# Side-chain requirements of a minibinder for a GNAT acetyltransferase

The target is an acetyltransferase of the GNAT family, whose members typically transfer acetyl groups from acetyl-CoA. Its binding site combines helices, strands and loops, and the binder is a 90-residue miniprotein.

Target sequence: MGPRRPPTAETPVIRTARIDDPLARPLLDELRREYTERYGSLGDSELSSVPAAHFAPPDGLLLLLVLDGRPVAGGAYRRHDARTAEVKRMWTASDSRRRGHARTVLAALERAAARAGYTRMHLTTGPRQPEARALYLAAGYTPGFDPAADPETLGPLPFDKVLAPAAPEDAPAAPAVRARAGTATRAGRADR

Starting binder: MSKKEYELTLRLTEEELRKAIKPENAKKIIELASLPKPFSAGMNGIKIIISKDENGKIVLRGKRKGKEVTREELLEAVNKAMSNFSKYFQ

Backbone model:
């Protein structure tokens, strides 16, 4: 078996998953290893303390980018407040870095959050993750900190972005947002 | 023009720590101080380093360029960093 045949071009596919789904296992395993290395038991506790439901509809979502049946990147959002979703659990597989996968996942999360009715996206990241900072700056996020300050003296680095409104064809037909906003969303969704 | 780095070190028993820091945050500090390597994070313009010395005291170090770090500033920064600990994670 040769390592490469000229394949039909496979387009990576965005899949929704629960964070406790076996498909999400590579994301969790790699994040846990990284967090435990940096923060010991507190890192593992942080990952374990967030209920899976927080990253599931209607208020949250987990997306995986799947190529050839294998997850190569992922990320999630959860409710921060009524209008704001918070990005969490961004991950790119260690053997799939530098291929734009994180940007692809982030853009998909942003569109999904807008479809769910959020108008802003928020996140924080640690100062020792320069690739994460570069990603969010390139994706048009506004830093909520002085970029000239020494990041080792700053706390968590907040980033915020105003989401583009969901286009009508991008609006979810799905009941997650409709069910959550029942009366209003149901009326607005009913005949689209 | 080149800014001098100032450092303050506090050495606290667990009892002293619990009097100076919110209880839930003191528990986090004690866990972090027990790590094999000193833990570090930033808050309020201060680089915070948490470790434990040979006598079992909790060691809190605060480092900042251009301005001395007071005890009150270091304890406030440490307490705030622990209260916001989950925000250091992506």
């Amino acid at each position: 078996m040769g390592p490469r045949r000229p394949p039909t071009a496979e387009t990576p596919v965005i899949r929704t998953a629960r964070i406790d789904d076996p498909l999400a296992r590579p994301l969790l395993d790699e994040l846990r290893r990284e967090y435990t290395e940096r923060y010991g038991s507190l890192g593992d506790s942080e990952l374990s303390s967030v209920p899976a439901a927080h990253f599931a509809p209607p208020d949250g979502l987990l997306l995986l980018l799947v190529l050839d049946g294998r997850p190569v990147a992922g990320g999630a959002y959860r409710r921060h407040d009524a209008r704001t979703a918070e990005v969490k659990r961004m991950w790119t597989a260690s053997d799939s870095r530098r291929r734009g996968h994180a940007r692809t996942v982030l853009a998909a999360l942003e569109r999904a959050a807008a479809r769910a009715g959020y108008t802003r996206m928020h996140l924080t990241t640690g100062p020792r993750q320069p690739e994460a900072r570069a990603l969010y700056l390139a994706a048009g996020y506004t830093p909520g900190f002085d970029p000239a300050a020494d990041p080792e003296t700053l706390g968590p680095l907040p980033f915020d972005k105003v989401l583009a409104p969901a286009a009508p064809e991008d609006a979810p037909a799905a009941p997650a947002v409709r069910a959550r906003a029942g009366t209003a969303t149901r009326a607005g969704r009913a005949d689209r | 023009m080149s800014k001098k780095e100032y450092e303050l070190t506090l050495r606290l028993t667990e009892e002293e720590l619990r009097k100076a820091i919110k209880p839930e945050n003191a528990k986090k500090i004690i866990e972090l101080a027990s790590l094999p390597k000193p833990f570090s994070a930033g808050m309020n313009g201060i680089k915070i380093i948490i470790s434990k010395d040979e006598n079992g005291k909790i060691v809190l170090r605060g480092k900042r360029k251009g301005k001395e770090v007071t005890r009150e500033e270091l304890l406030e920064a440490v307490n705030k960093a622990m209260s916001n600990f989950s925000k250091y994670f992506q």

On the target, the site comprises a largely helical patch around Y35, Y39 and L42, strand and loop residues around K88 and T124, and the stretch from E152 to P156. The starting binder meets the patch with its second and third helices, pairs its backbone with target T153 and G155, and places its C-terminus beside target K88.

All structures and outcomes below are model predictions, untested by experiment. Each trial mutates the best binder so far, called the parent, and is compared with it.

## 1. S40V and M43Y

Both mutations lie in the binder's second strand. S40 grazes target R128, while M43 forms a backbone hydrogen bond with target T153 and rests against G155.

The binder bearing both is predicted to outperform the parent, and replaces it. V40 packs against target R128 and E152, and Y43 keeps the backbone bond. Valine suits a strand and can cover the aliphatic parts of charged side chains, but neither mutation is tested alone.

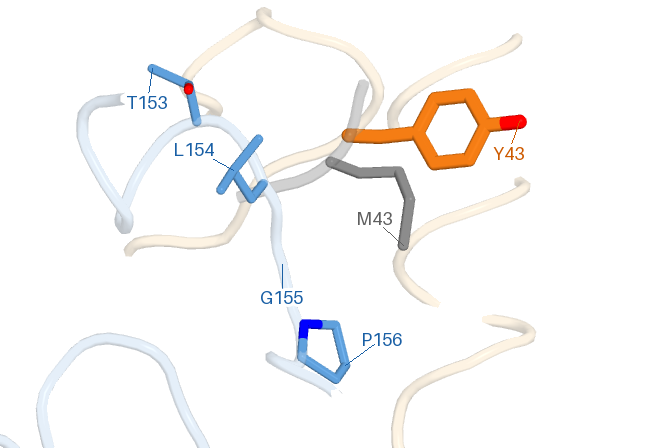
M43Y near target T153 to P156, with the old side chain gray, the new one orange and target residues blue, as in all close-ups. These views use one predicted model apiece and draw its polar contacts as dashes; the discussion ignores those that don't recur across predictions.

## 2. N44R

Binder N44, in the loop after that strand, makes only marginal contact with target T153.

In the model, N44R is neutral for binding, and the parent stays. Arginine is just as peripheral and finds no acidic partner, which probably explains the indifference.

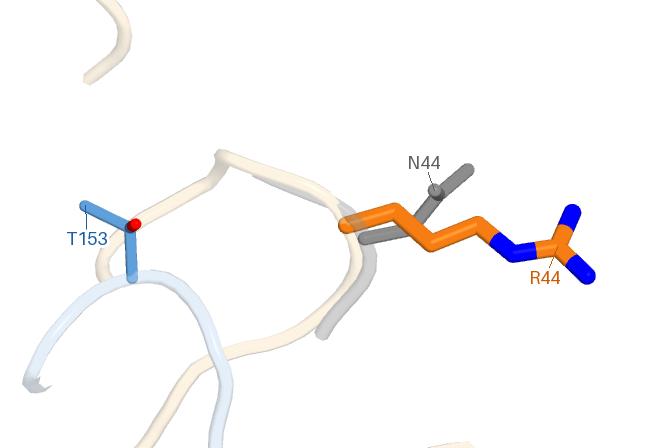
N44R beside target T153.

## 3. A41G

This mutation removes the methyl group of binder A41, a second-strand residue that brushes target E152.

Swapped into the parent, A41G leaves predicted binding about the same and is not kept. Glycine still brushes E152, although binder V40 loses its packing there and binder K47 approaches the like-charged target R128. The methyl group appears dispensable.

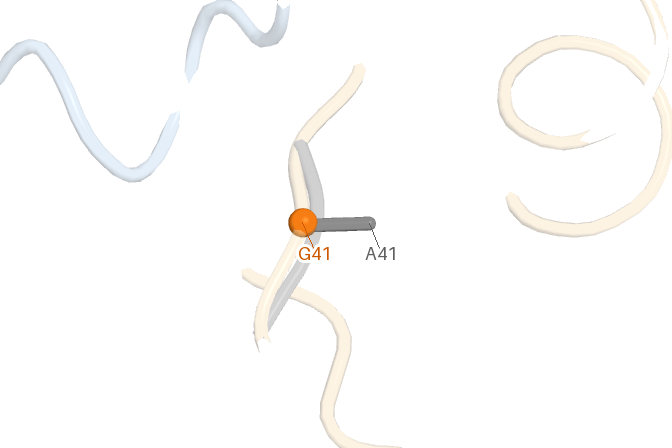
A41G, with no target residue close enough to be drawn.

## 4. K22S

Binder K22 sits in a loop and has no lasting contact with the target.

K22S is computed to be a neutral change, so the parent is retained. Serine makes no steady contact either, as expected of a position outside the interface.

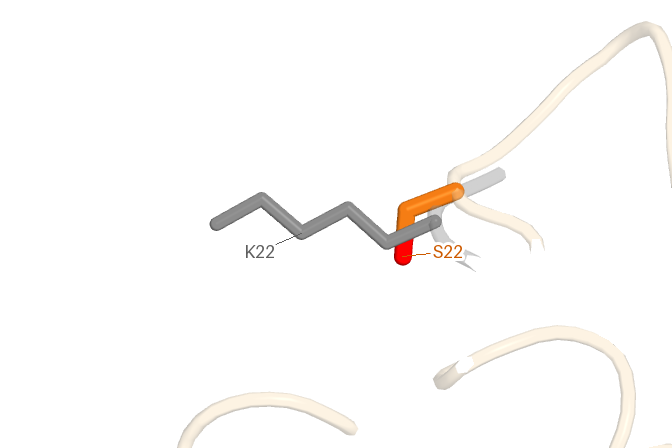
K22S, with no target residue near enough to show.

## 5. F85W

F85, in the binder's third helix, lies against target Y39 and L42.

The binder bearing F85W underperforms the parent in the prediction and is discarded. Tryptophan reaches the same residues, but the backbone bond between binder G42 and target G155 disappears. The larger ring may shift the binder enough to disturb this pairing.

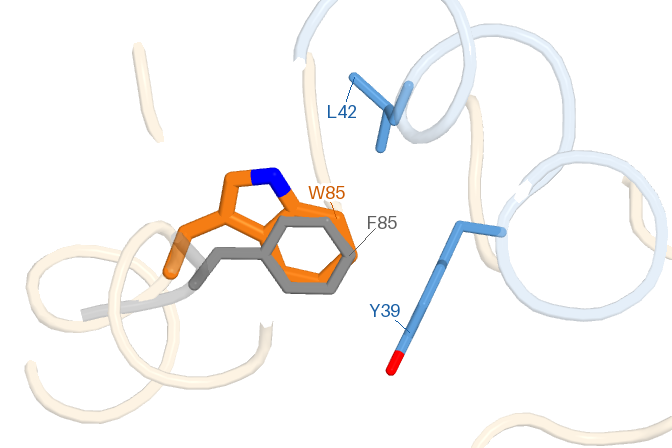
F85W against target Y39 and L42.

## 6. A81D

A81 lies one turn earlier in the same binder helix, without steady target contact.

A81D is a predicted upgrade to binding and is carried forward. Aspartate lightly touches target G155 and P156, and the backbone of binder Y88 gains a hydrogen bond to target Y39. No salt bridge appears, so the benefit may be indirect, perhaps through better seating of the helix.

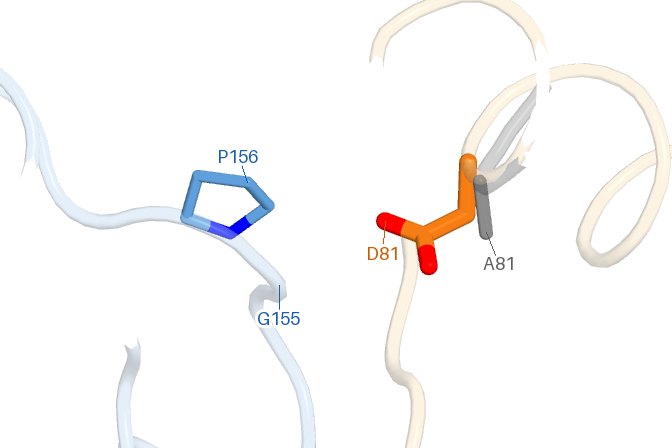
A81D near target G155 and P156.

## 7. F85V and F89S

Binder F85 covers target Y39 and L42. F89, in the binder's C-terminal loop, contacts target Y35, Y39, L42, G43 and E46, and its backbone bonds to target K88.

Swapped into the parent, the pair severely impairs modelled binding and is dropped. V85 only skims L42, while S89 retains just the Y35 contact and the backbone bond. Losing so much hydrophobic surface is the likely cause, though the cost cannot be divided between the mutations.

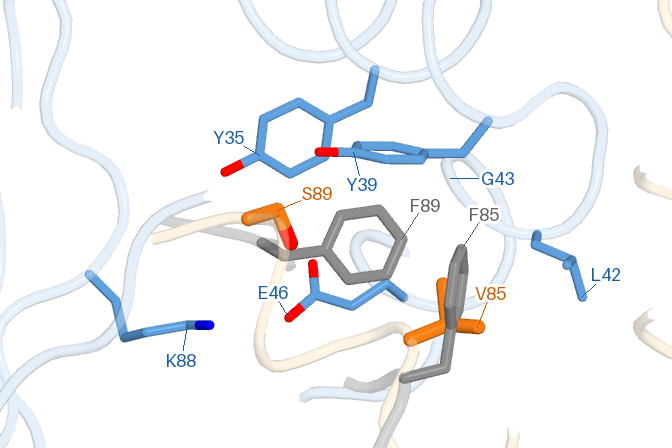
F85V and F89S among target Y35, Y39, L42, G43, E46 and K88.

## 8. A41R

Binder A41, at the fringe of target E152, now receives a long, charged side chain.

A41R is a major setback for predicted binding and is rejected. Arginine only grazes target Y39 and E152, forming no salt bridge. Binder Y88 loses its packing and hydrogen bond with target Y39, and binder K87 its packing against target T124. Since glycine is tolerated here, arginine probably crowds the neighbouring contacts.

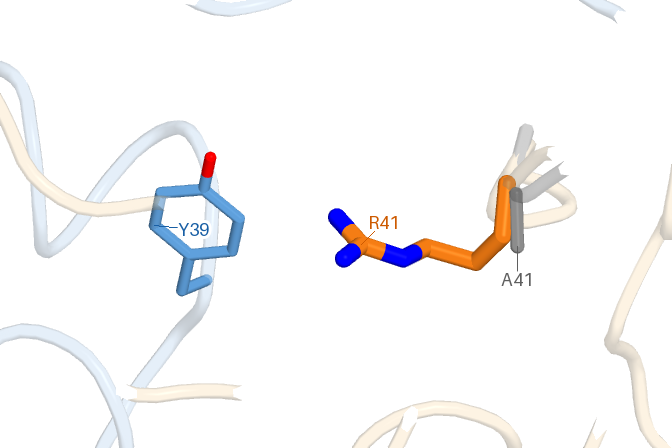
A41R beside target Y39.

## 9. K87P and F89Q

K87, in the binder's third helix, bonds through its backbone to target T124 and rests against T124 and P156. Binder F89 covers the target patch around Y35 and Y39.

The double mutant is predicted to fall far below the parent and is not kept. The model cannot place it reliably, so its contacts are unknown. Proline could distort the helix, and glutamine is a polar substitute on a largely hydrophobic surface; either or both may be responsible.

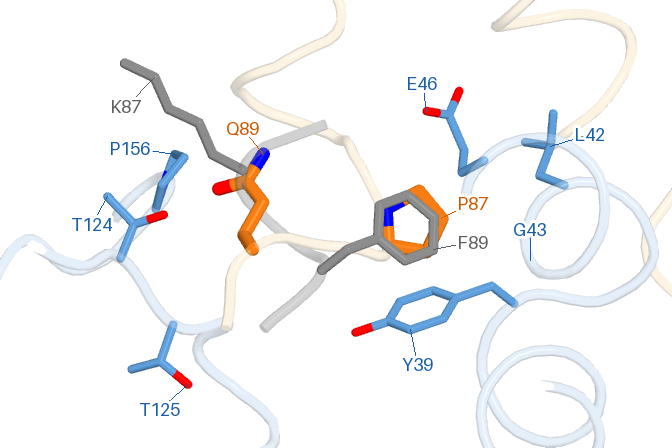
K87P and F89Q, with target Y39, L42, E46, T124 and P156 among the residues drawn.

## 10. L35Y

L35, in the loop after the binder's second helix, leans on target Y39.

The model treats L35Y as a downgrade to binding, and leucine stays. Tyrosine keeps the Y39 contact, adds target G40 and hydrogen-bonds to the backbone of target S41. These added contacts do not explain the decline.

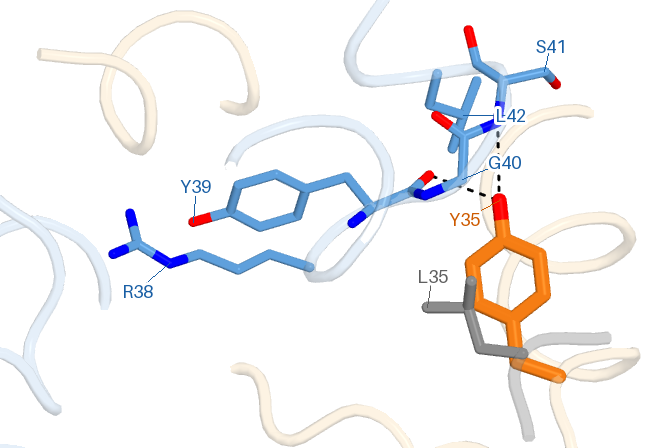
L35Y alongside target R38 to L42.

## 11. L35N and Y43M

Binder L35, against target Y39, becomes polar, while binder Y43, backbone-paired with target T153, reverts to methionine.

Together the mutations impair predicted binding and are discarded. N35 hardly reaches target Y39 and G40, whereas M43 keeps the backbone bond. Binder V40 loses its packing against target E152, and binder Y88 its bond to Y39. Poorer coverage of Y39 is a plausible cause, but the reversion may also contribute.

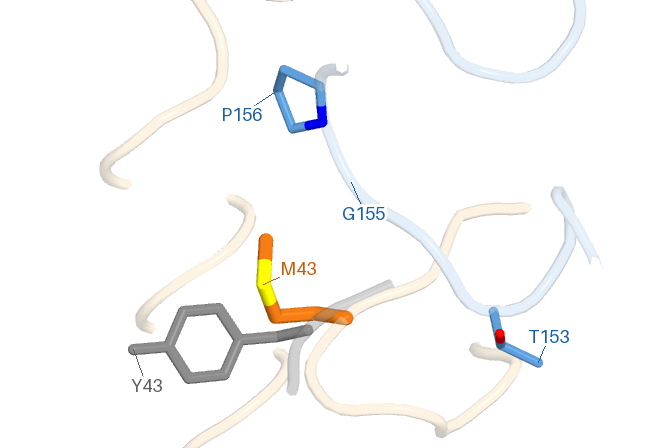
Y43M near target T153, G155 and P156.

## 12. I46Y

I46, in the binder's third strand, has only slight contact with target T153.

I46Y is computed to be neutral and is not adopted. Tyrosine skirts target E152 and T153. Hydrogen bonds appear from binder N44 to target T153 and from binder Q90 to target T125, without evident benefit. This marginal position seems to have room for a ring.

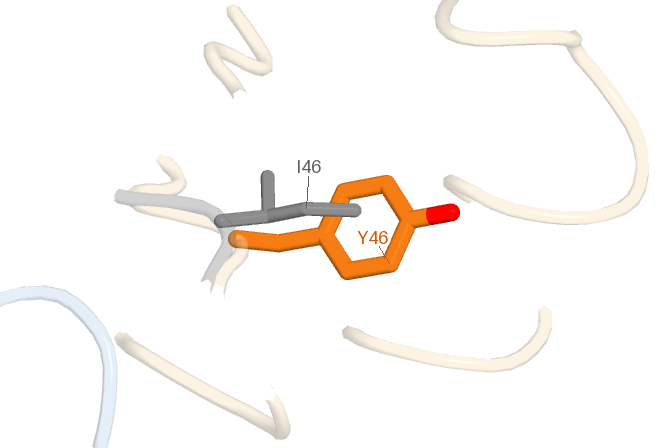
I46Y, with no target residue within drawing range.

## 13. V40L and Q90L

Binder V40 lies against target R128 and E152. The binder's terminal Q90 contacts target M90 and Y136, hydrogen-bonds to Y136, and bonds through its backbone to target Y35 and R89.

The binder bearing both leucines is predicted to underperform the parent, which is retained. L40 keeps only R128, and L90 only the bond to Y35; a new salt bridge from binder K47 to target D150 does not compensate. Leucine cannot reproduce glutamine's side-chain hydrogen bonding, but the poorer fit at position 40 could matter too.

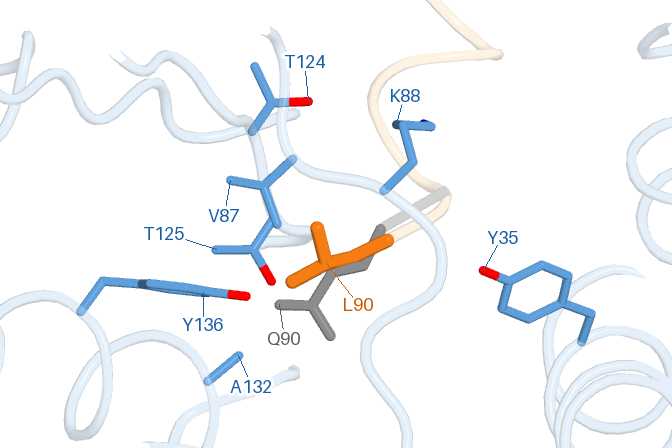
Q90L amid target Y35, V87, K88, T124, T125, A132 and Y136.

## 14. G42P

G42, in the binder's second strand, forms a backbone hydrogen bond with target G155.

G42P is a large downgrade in modelled binding and is rejected. Proline presses against target T153, L154 and G155, but the G155 bond is lost, as are those from binder Y43 and G45 to T153. Lacking an amide hydrogen and restricting the backbone, proline probably breaks the pairing along this edge.

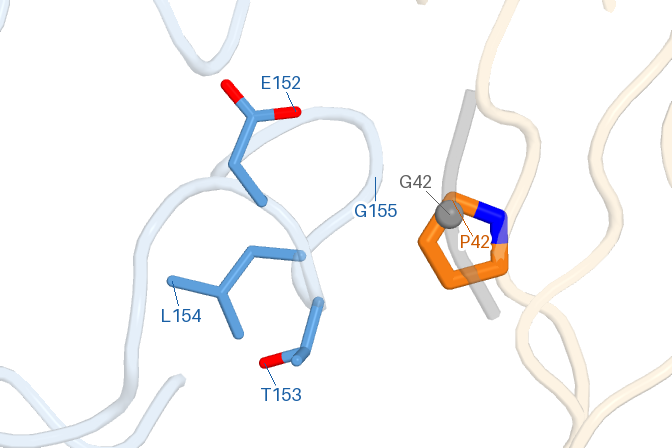
G42P against target E152 to G155.

## 15. G42V and Y88L

Binder G42 pairs with target G155. Y88, in the binder's third helix, contacts target Y39, P127, G155 and P156, with a backbone bond to Y39.

Swapped into the parent, these mutations sharply impair predicted binding and are dropped. No trustworthy bound arrangement emerges. Valine may crowd the backbone pairing, and leucine lacks a flat ring to lay against the prolines, but their effects cannot be separated.

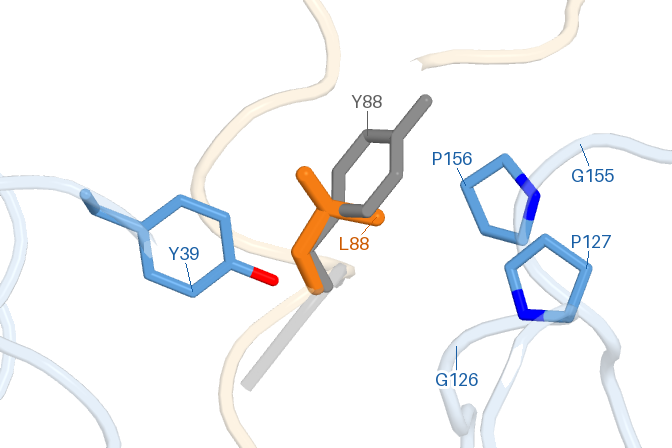
Y88L near target Y39, G126, P127, G155 and P156.

## 16. K47E

K47, in the binder's third strand, lies along target E152 and forms a salt bridge with it.

K47E is a predicted setback, so lysine remains. Glutamate sits near target D150 and E152, apparently replacing attraction with repulsion.

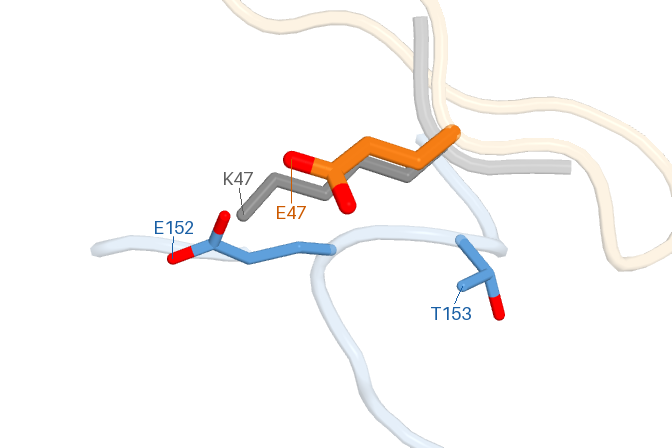
K47E beside target E152 and T153.

## 17. E31H and K47H

E31, in the binder's second helix, hydrogen-bonds to target S41 and rests on L42. Binder K47 supplies the salt bridge to target E152.

The binder bearing both histidines performs far worse than the parent in the model and is discarded. H31 bonds to the backbone of target Y39 and S41, and H47 to that of E152. The salt bridge is gone, as is the bond from binder Y88 to target Y39. A mostly uncharged histidine probably replaces lysine poorly, although E31H may share the cost.

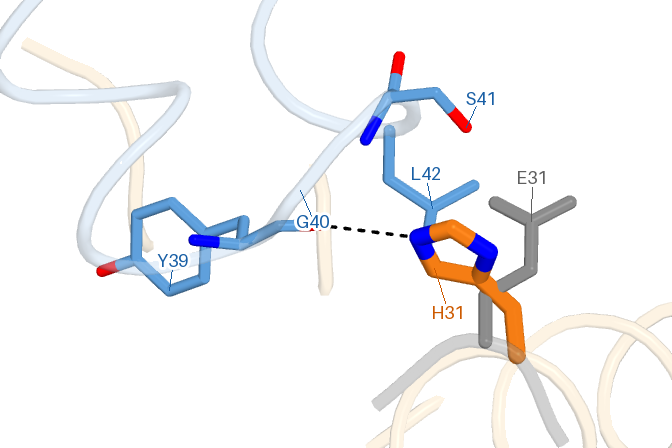
E31H alongside target Y39 to L42.

## 18. F89V

Binder F89 spans target Y35, Y39, L42, G43 and E46, with its backbone bonded to target K88.

F89V is a predicted upgrade and is carried forward. Valine gives up L42 and G43, keeps the other contacts and reaches target L47. Binder Q90 gains packing against target K88 and a further backbone bond to R89, while losing its packing against Y136. A compact hydrophobic group may let the terminus settle better. The serine and glutamine tried here are polar, and each came with a second mutation.

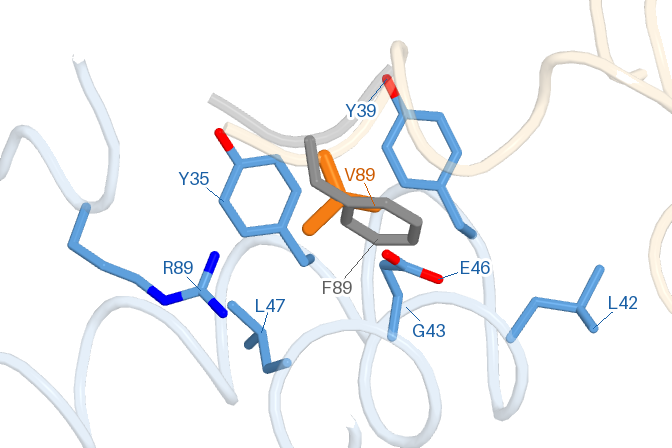
F89V among target Y35, Y39, L42, G43, E46, L47 and R89.

## The best design

The best design combines S40V, M43Y, A81D and F89V. It is predicted to bind far better than the starting binder, with a confidently modelled interface.

Final binder: MSKKEYELTLRLTEEELRKAIKPENAKKIIELASLPKPFVAGYNGIKIIISKDENGKIVLRGKRKGKEVTREELLEAVNKDMSNFSKYVQ

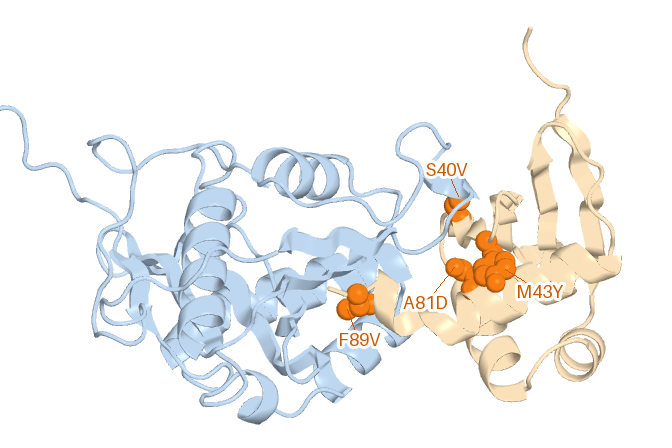
The final complex, with the target pale blue, the binder pale orange and side chains that differ from the start as orange spheres.

## What the target wants from a binder

The predictions favor hydrophobic coverage of the target patch around Y35, Y39 and L42, supplied by binder L32, L35, F39, F85 and V89. Fit appears to matter more than size: leucine is preferred to tyrosine at 35, phenylalanine to tryptophan at 85, and valine to phenylalanine at 89.

Along target E152 to P156, they favor intact backbone pairing through binder G42, Y43 and G45, a small residue at 41, and lysine at 47 opposite E152. Aspartate helps at binder position 81, whereas V40 and Y43 are supported only as a pair. Binder E31, K87, the aromatic Y88 and the polar Q90 all make contacts worth preserving, though each is altered only in double mutants. Binder positions 22, 44 and 46 tolerate the substitutions tried.

The models disfavor proline in the paired strand, arginine at 41, an acidic residue facing target E152, and loss of hydrophobic cover over target Y39 and L42.